The target is a DUF159 family protein from Brevundimonas.

Target sequence: MPFEWQDGRIPNDLGPKPSLKIRDLGLVVRLNGGRLVGSMSPWAWSAPNGKPVFNFRSEGRDFAGSDRVLILATGFYEHSTPRKPGVKLMDRFFFTMRDQPWHWIAGIVKDGCFSILTTEPGLDIAPFHKRSVVPLAPTDGVEWLTLSRDEAEIFAPLPENTLEVRVIRRDGIQRAADPAKPVPADEGGLLQGL

Starting binder sequence: MTEEEELLVFKAVVLLLLNYYKLEEDPEVRELMEKIIFDPEMTEEDVLRELREALKGKYTVEVEKYYEKDEDGNDVPVFEMQLKKNN

Predicted complex (target, then binder):
Amino acid sequence: MPFEWQDGRIPNDLGPKPSLKIRDLGLVVRLNGGRLVGSMSPWAWSAPNGKPVFNFRSEGRDFAGSDRVLILATGFYEHSTPRKPGVKLMDRFFFTMRDQPWHWIAGIVKDGCFSILTTEPGLDIAPFHKRSVVPLAPTDGVEWLTLSRDEAEIFAPLPENTLEVRVIRRDGIQRAADPAKPVPADEGGLLQGL
Amino acid sequence: MTEEEELLVFKAVVLLLLNYYKLEEDPEVRELMEKIIFDPEMTEEDVLRELREALKGKYTVEVEKYYEKDEDGNDVPVFEMQLKKNN
Repeated sequence: MPFEWQDGRIPNDLGPKPSLKIRDLGLVVRLNGGRLVGSMSPWAWSAPNGKPVFNFRSEGRDFAGSDRVLILATGFYEHSTPRKPGVKLMDRFFFTMRDQPWHWIAGIVKDGCFSILTTEPGLDIAPFHKRSVVPLAPTDGVEWLTLSRDEAEIFAPLPENTLEVRVIRRDGIQRAADPAKPVPADEGGLLQGL
Repeated sequence: MTEEEELLVFKAVVLLLLNYYKLEEDPEVRELMEKIIFDPEMTEEDVLRELREALKGKYTVEVEKYYEKDEDGNDVPVFEMQLKKNN
């Protein structure tokens, strides 16, 4: 399931919803007193000015004292301004972790809500967007929860070819099927209702 | 929260549990992890049964499921898991 947020940034699309939006429940897992705890948590806490905090830059911060969580995702969207003048729809790209049906996204929880971390993009993302989430393979998630791996290594740009990209829309032109709007098993019926 | 969403939470916690205890080095556990990831037909009961069998004699699997209210009053499932090493 794709991960999408308001303004077309990264969603977490878990279960029947086509994409996760701000204030939707995301699937998070954390470590508490030697117990692994999985639950659903709303995306975005409120800043003191009342605005939602849906992502959080990792640079210059120490997360050892933070409530670290993993968000389960099947992939994530990135959006960018189209290069062709006059095009109103954002360019839309879908990223998945190569050879994985799902992956973790590193995040933190505050006030019962999660926010995802961002960092400098690796070569898979940089052509499409100026920030990256911190995706982790299914087997690597514990390193974030325990900080058993140096934060600088966790937040380093991903090696090339870690992610696959699907260009959904570019310069107003649909280029591929959108995973958030899948073709149903009975492909004629649902598409007609859309 | 749907049953499908609860199953995904449960599966995700089990995979992290196995990773946290570094059990993926065991070929039987690795095979179970792949099944949990790729077989959509595994139920929560199937996963728990196979997990307990794979860890029989080594660990006791402790699972607690309950519901909490969020700030809006909605019931939210919580899964808590750990392994206890058998002596």

All structures and outcomes here are computed predictions about the binding interface, not measurements.

## Trial 1: L16R

Leu16, in the binder's first helix, rests against target Val29, Leu36, Leu70, Trp104 and Gly141. What does L16R do to target engagement?

Result: Predicted engagement is far weaker, and the starting design remains the running best. The variant cannot be placed reliably on the target, probably because this nonpolar pocket offers a buried charge no partner.

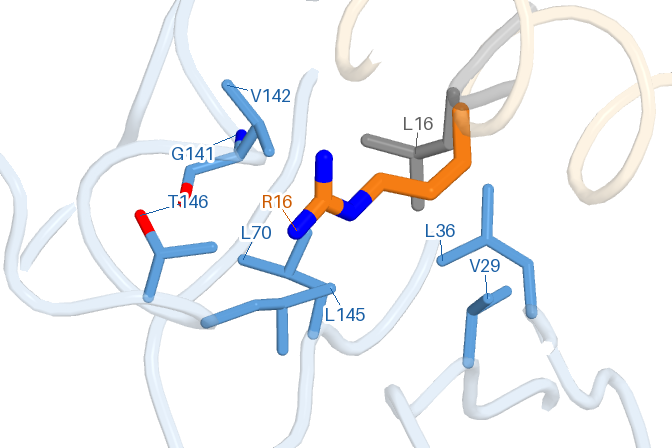
L16R laid onto the earlier pose, with the old side chain gray, the new one orange, and target residues including Val29, Leu36 and Leu70 blue. Only one of the repeated predictions is pictured each time, with dashes for its possible hydrogen bonds; the description keeps to bonds found in a majority of the models.

## Trial 2: L16A

L16A trims the same pocket-facing leucine to a methyl group. Does this sacrifice binding strength?

Result: No, predicted strength improves greatly, and this becomes the running best. Ala16 touches only target Leu36. Binder Tyr20 now reaches that residue too, while binder Val13 and Leu17 lose some contact. Leucine's branched shape may fit the pocket awkwardly, with alanine letting the helix settle.

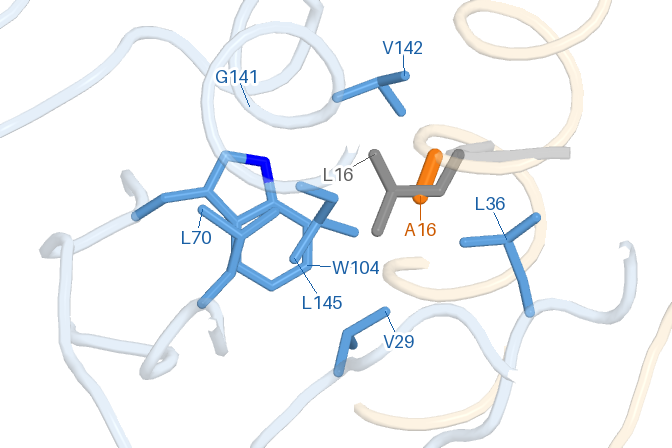
L16A among target Val29, Leu36, Leu70 and Trp104.

## Trial 3: R52D

Arg52, in the binder's third helix, has no lasting contact with the target. Is R52D harmful or helpful to the complex?

Result: Helpful, by prediction, and it is carried forward. Asp52 also makes no lasting contact, but binder Ala12 now meets target Leu27, and binder Asn19 gains a hydrogen bond to the backbone of target Gly141. The contacts do not explain how the charge reversal brings this about.

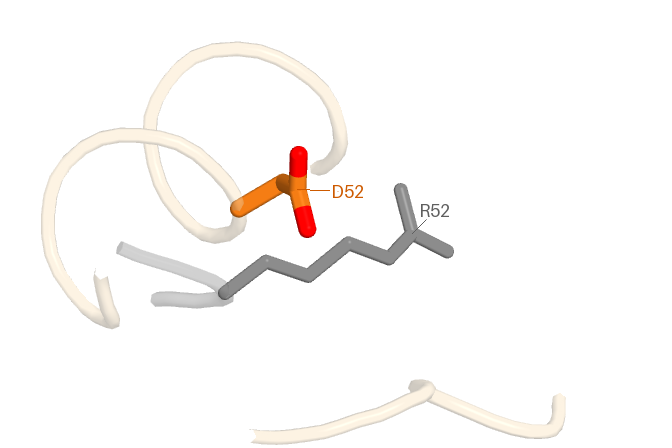
R52D, with no target residue near enough to show.

## Trial 4: L17R

Leu17, in the binder's first helix, only grazes target Leu36. How does L17R affect engagement?

Result: Modelled engagement is much weaker, so Leu17 stays. Arg17 touches target Leu36 and hydrogen-bonds to the backbone of Gly34, but the binder shifts. Its Leu8 and Leu15 leave target Phe3 and Trp104, respectively, and its Asn19 loses the bond to target Gly141. The new hydrogen bond seems to come at the cost of unseating the helix.

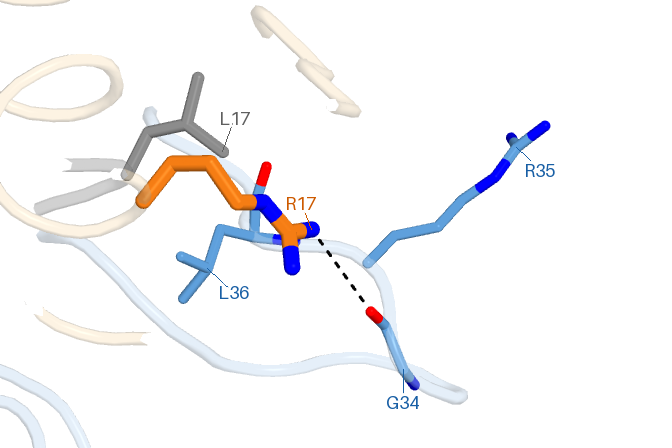
L17R beside target Gly34, Arg35 and Leu36.

## Trial 5: Y20D/M81F

In the binder, first-helix Tyr20 lies against target Leu31, Leu36 and Val142, while second-strand Met81 shares a backbone hydrogen bond with target Leu36. Does Y20D/M81F cost binding strength?

Result: Yes, a great deal of predicted strength is lost, and neither mutation is kept. Asp20 retains only target Val142, and Phe81 lacks the backbone bond. Binder Val78 gains target Val37, but binder Leu8, Leu15 and Asn19 lose contacts. Placing a charge on a nonpolar patch and disturbing the strand pairing are both plausible causes, which this trial cannot separate.

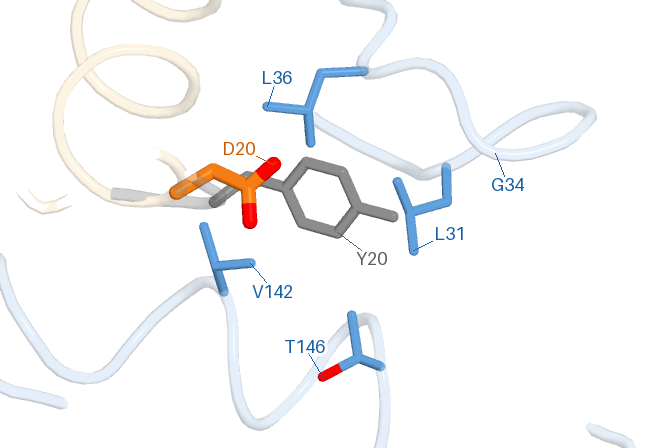
Y20D near target Leu31, Leu36 and Val142.

## Trial 6: E5D/V9L

In the binder's first helix, Glu5 has no persistent target contact, whereas Val9 sits against target Leu27, Gly38, Ser39 and Met40. Does E5D/V9L harm or help the complex?

Result: It is predicted to help, and both mutations join the running best. Asp5 brushes target Leu27 and Met40, Leu9 keeps valine's partners, and binder Pro77 gains target Met40, although binder Leu8, Ala12 and Val13 lose contacts. The longer leucine may fill its site better, but this trial alone credits neither mutation.

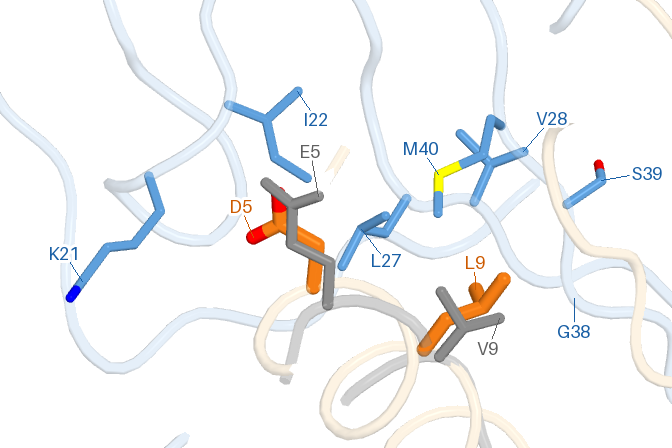
E5D/V9L with target residues including Leu27, Gly38, Ser39 and Met40.

## Trial 7: Q82E

Gln82, on the binder's second strand, leans on target Arg35. What is the consequence of Q82E for engagement?

Result: Essentially no change is predicted, so Gln82 stays. Glu82 keeps the contact and adds a salt bridge to Arg35. That arginine already pairs with binder Glu64 and Glu80, so another acid may have little to add.

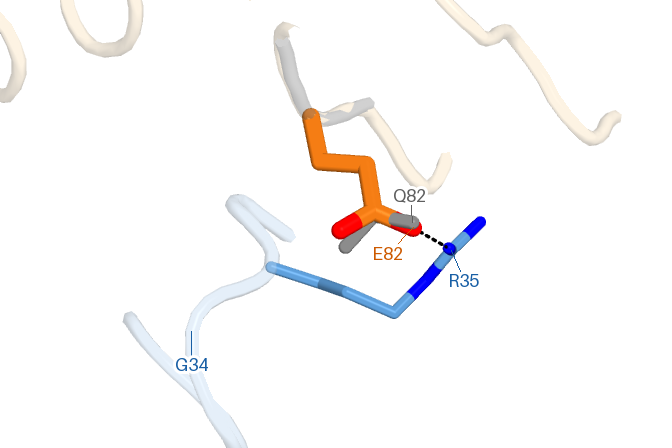
Q82E beside target Gly34 and Arg35.

## Trial 8: Q82M

Q82M gives the same neighbour of target Arg35 a nonpolar side chain. Is binding strength sacrificed?

Result: No, computed strength is preserved, and the running best is unchanged. Met82 also lies along Arg35. With an amide, an acid and a thioether faring alike, polarity appears to matter little here.

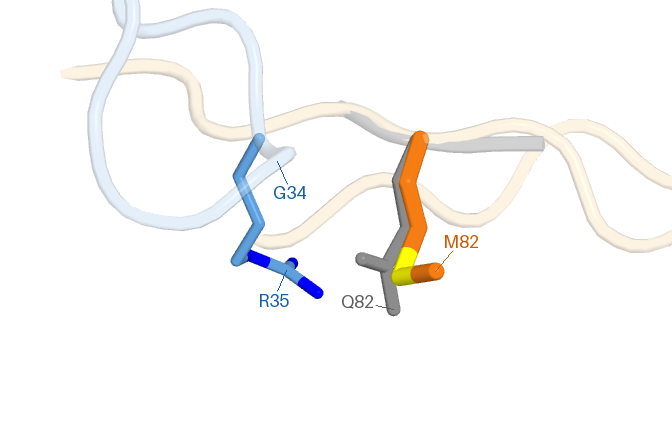
Q82M beside target Gly34 and Arg35.

## Trial 9: E80T

Glu80, on the same binder strand, forms a salt bridge with target Arg35 and touches Val37. Is E80T harmful or helpful?

Result: Neither; it is roughly neutral in the prediction and is not kept. Thr80 hydrogen-bonds to Arg35 and still touches Val37, while binder Glu64 also loses its salt bridge. Either these bridges contribute little, or threonine's hydrogen bond and preference for strands compensate.

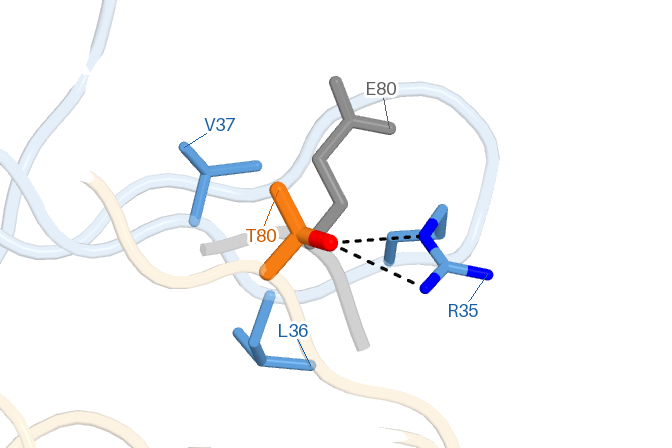
E80T across from target Arg35, Leu36 and Val37.

## Trial 10: A16M

In the running best, binder Ala16 touches target Leu36 and Trp104. What happens to engagement with A16M?

Result: Predicted engagement is about the same, so Ala16 stays. Met16 additionally reaches target Val29, Gly141, Val142 and Leu145, without net benefit. Size alone is therefore unlikely to explain leucine's poor showing: flexible, unbranched methionine may adapt where leucine cannot, though the two were tested in different backgrounds.

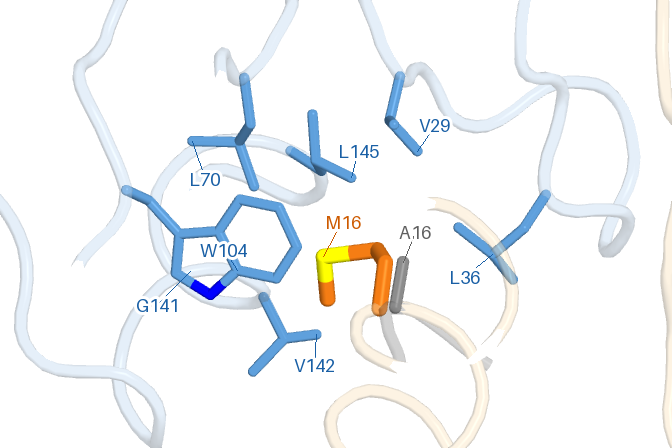
A16M among target Val29, Leu36, Trp104, Val142 and Leu145.

## Trial 11: V13M

Val13, in the binder's first helix, contacts target Leu36. Does V13M give up binding strength?

Result: Yes, predicted strength falls, and Val13 is retained. Met13 spreads over target Val29, Leu36, Val37 and Gly38. Contacts rearrange along the helix, with binder Leu9 losing target Met40 and binder Leu15 losing target Leu72. The longer side chain may push the helix into a poorer fit.

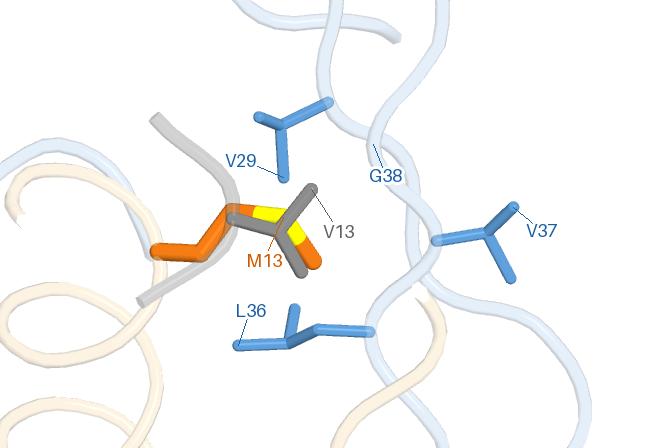
V13M near target Val29, Leu36, Val37 and Gly38.

## Trial 12: L9V

Binder Leu9 covers target Leu27, Gly38, Ser39 and Met40. Is L9V, which restores valine while keeping binder Asp5, harmful or helpful?

Result: Harmful to the modelled complex, so Leu9 stays. Val9 touches the same residues, but among other shifts binder Leu15 loses target Leu72 and Trp104. This isolates a benefit of leucine, whose extra reach may position the rest of the helix better.

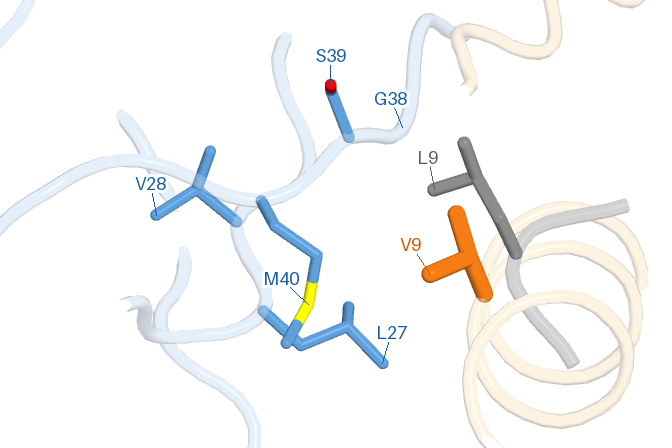
L9V beside target Leu27, Gly38, Ser39 and Met40.

## Trial 13: I37K

Ile37, in the binder's second helix, rests on target Trp102. What does I37K mean for engagement?

Result: Little change is predicted, and Ile37 stays. Lys37 hydrogen-bonds to target Gln100 and touches Pro101, Trp102 and Pro138, while the first helix trades some contacts for others. Lysine's hydrocarbon stem probably stands in for isoleucine.

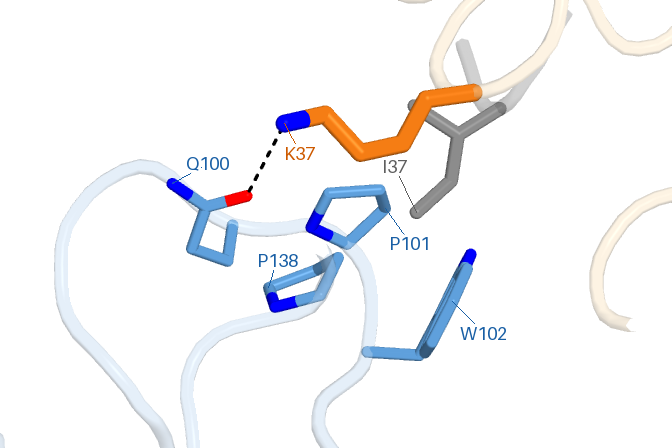
I37K, with the old binder laid onto the new pose, near target Gln100, Pro101, Trp102 and Pro138.

## Trial 14: D5E/E24D

Binder Asp5 skims target Leu27 and Met40, and Glu24, in a binder loop, touches target Thr139. Does D5E/E24D sacrifice binding strength?

Result: No, expected strength holds, and the running best stands. Glu5 grazes Leu27, and Asp24 still meets Thr139. Unless the effects cancel, the length of these acids matters little, consistent with V9L supplying the gain in trial 6.

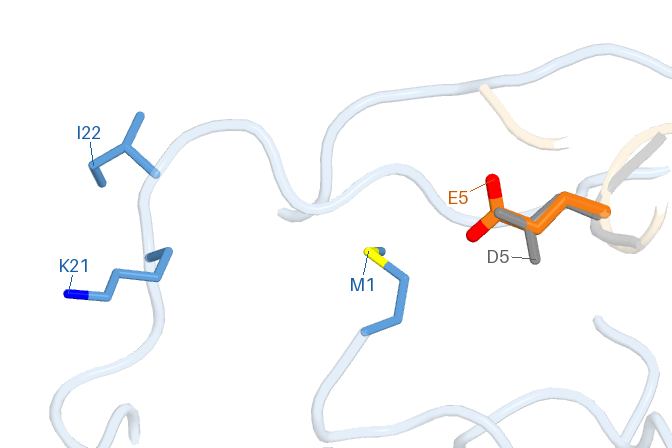
D5E with target Met1, Lys21 and Ile22.

## Trial 15: E24T

E24T removes the charge from the binder loop residue next to target Thr139. Does it harm or help the complex?

Result: Neither; the prediction is roughly neutral, and Glu24 stays. Thr24 keeps the contact. Binder Tyr20 gains target Thr146, while binder Leu9 and Pro77 lose target Met40. A charge seems unnecessary here.

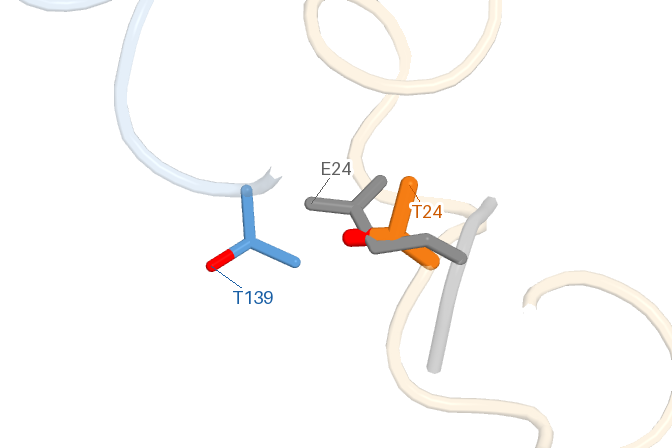
E24T beside target Thr139.

## What this target wants from a binder

The overall best is the trial 6 design, carrying E5D/V9L/L16A/R52D. It is predicted to bind far better than the start, with a confidently modelled interface.

Final binder sequence: MTEEDELLLFKAVVLALLNYYKLEEDPEVRELMEKIIFDPEMTEEDVLRELDEALKGKYTVEVEKYYEKDEDGNDVPVFEMQLKKNN

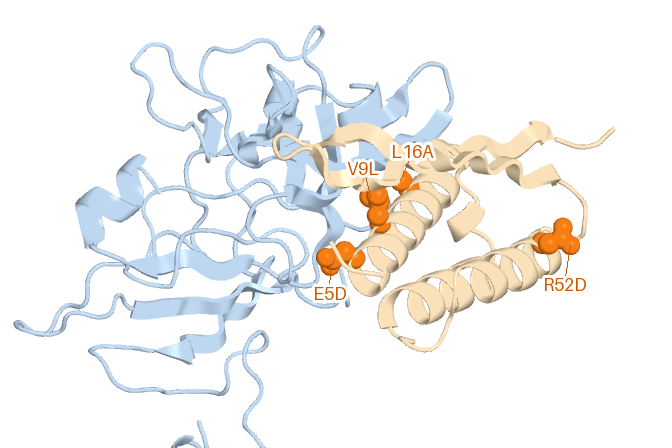
The final complex, with the target pale blue, the binder pale orange and the E5D/V9L/L16A/R52D side chains as orange spheres.

The predictions favor a well-seated first helix with a nonpolar face. On the binder, that means leucine over valine at 9, valine over methionine at 13, and alanine or methionine over leucine at 16. Binder Leu15 lies against target Leu72, Trp102 and Trp104, binder Tyr20 covers target Leu31, Leu36 and Val142, and binder Asn19 hydrogen-bonds to the target backbone, although none of these three is varied alone.

Beside the helix, binder Phe79 and Met81 pair backbones with target Gly38 and Leu36. Binder positions 5, 24, 37, 80 and 82 tolerate the substitutions tried, and aspartate is favored over arginine at 52 for reasons the contacts leave open.

The predictions disfavor arginine at binder position 16 or 17, as well as the combination Y20D/M81F. They give no net reward for another salt bridge to target Arg35, and appear to value the fit of the whole helix above extra contacts from any one side chain.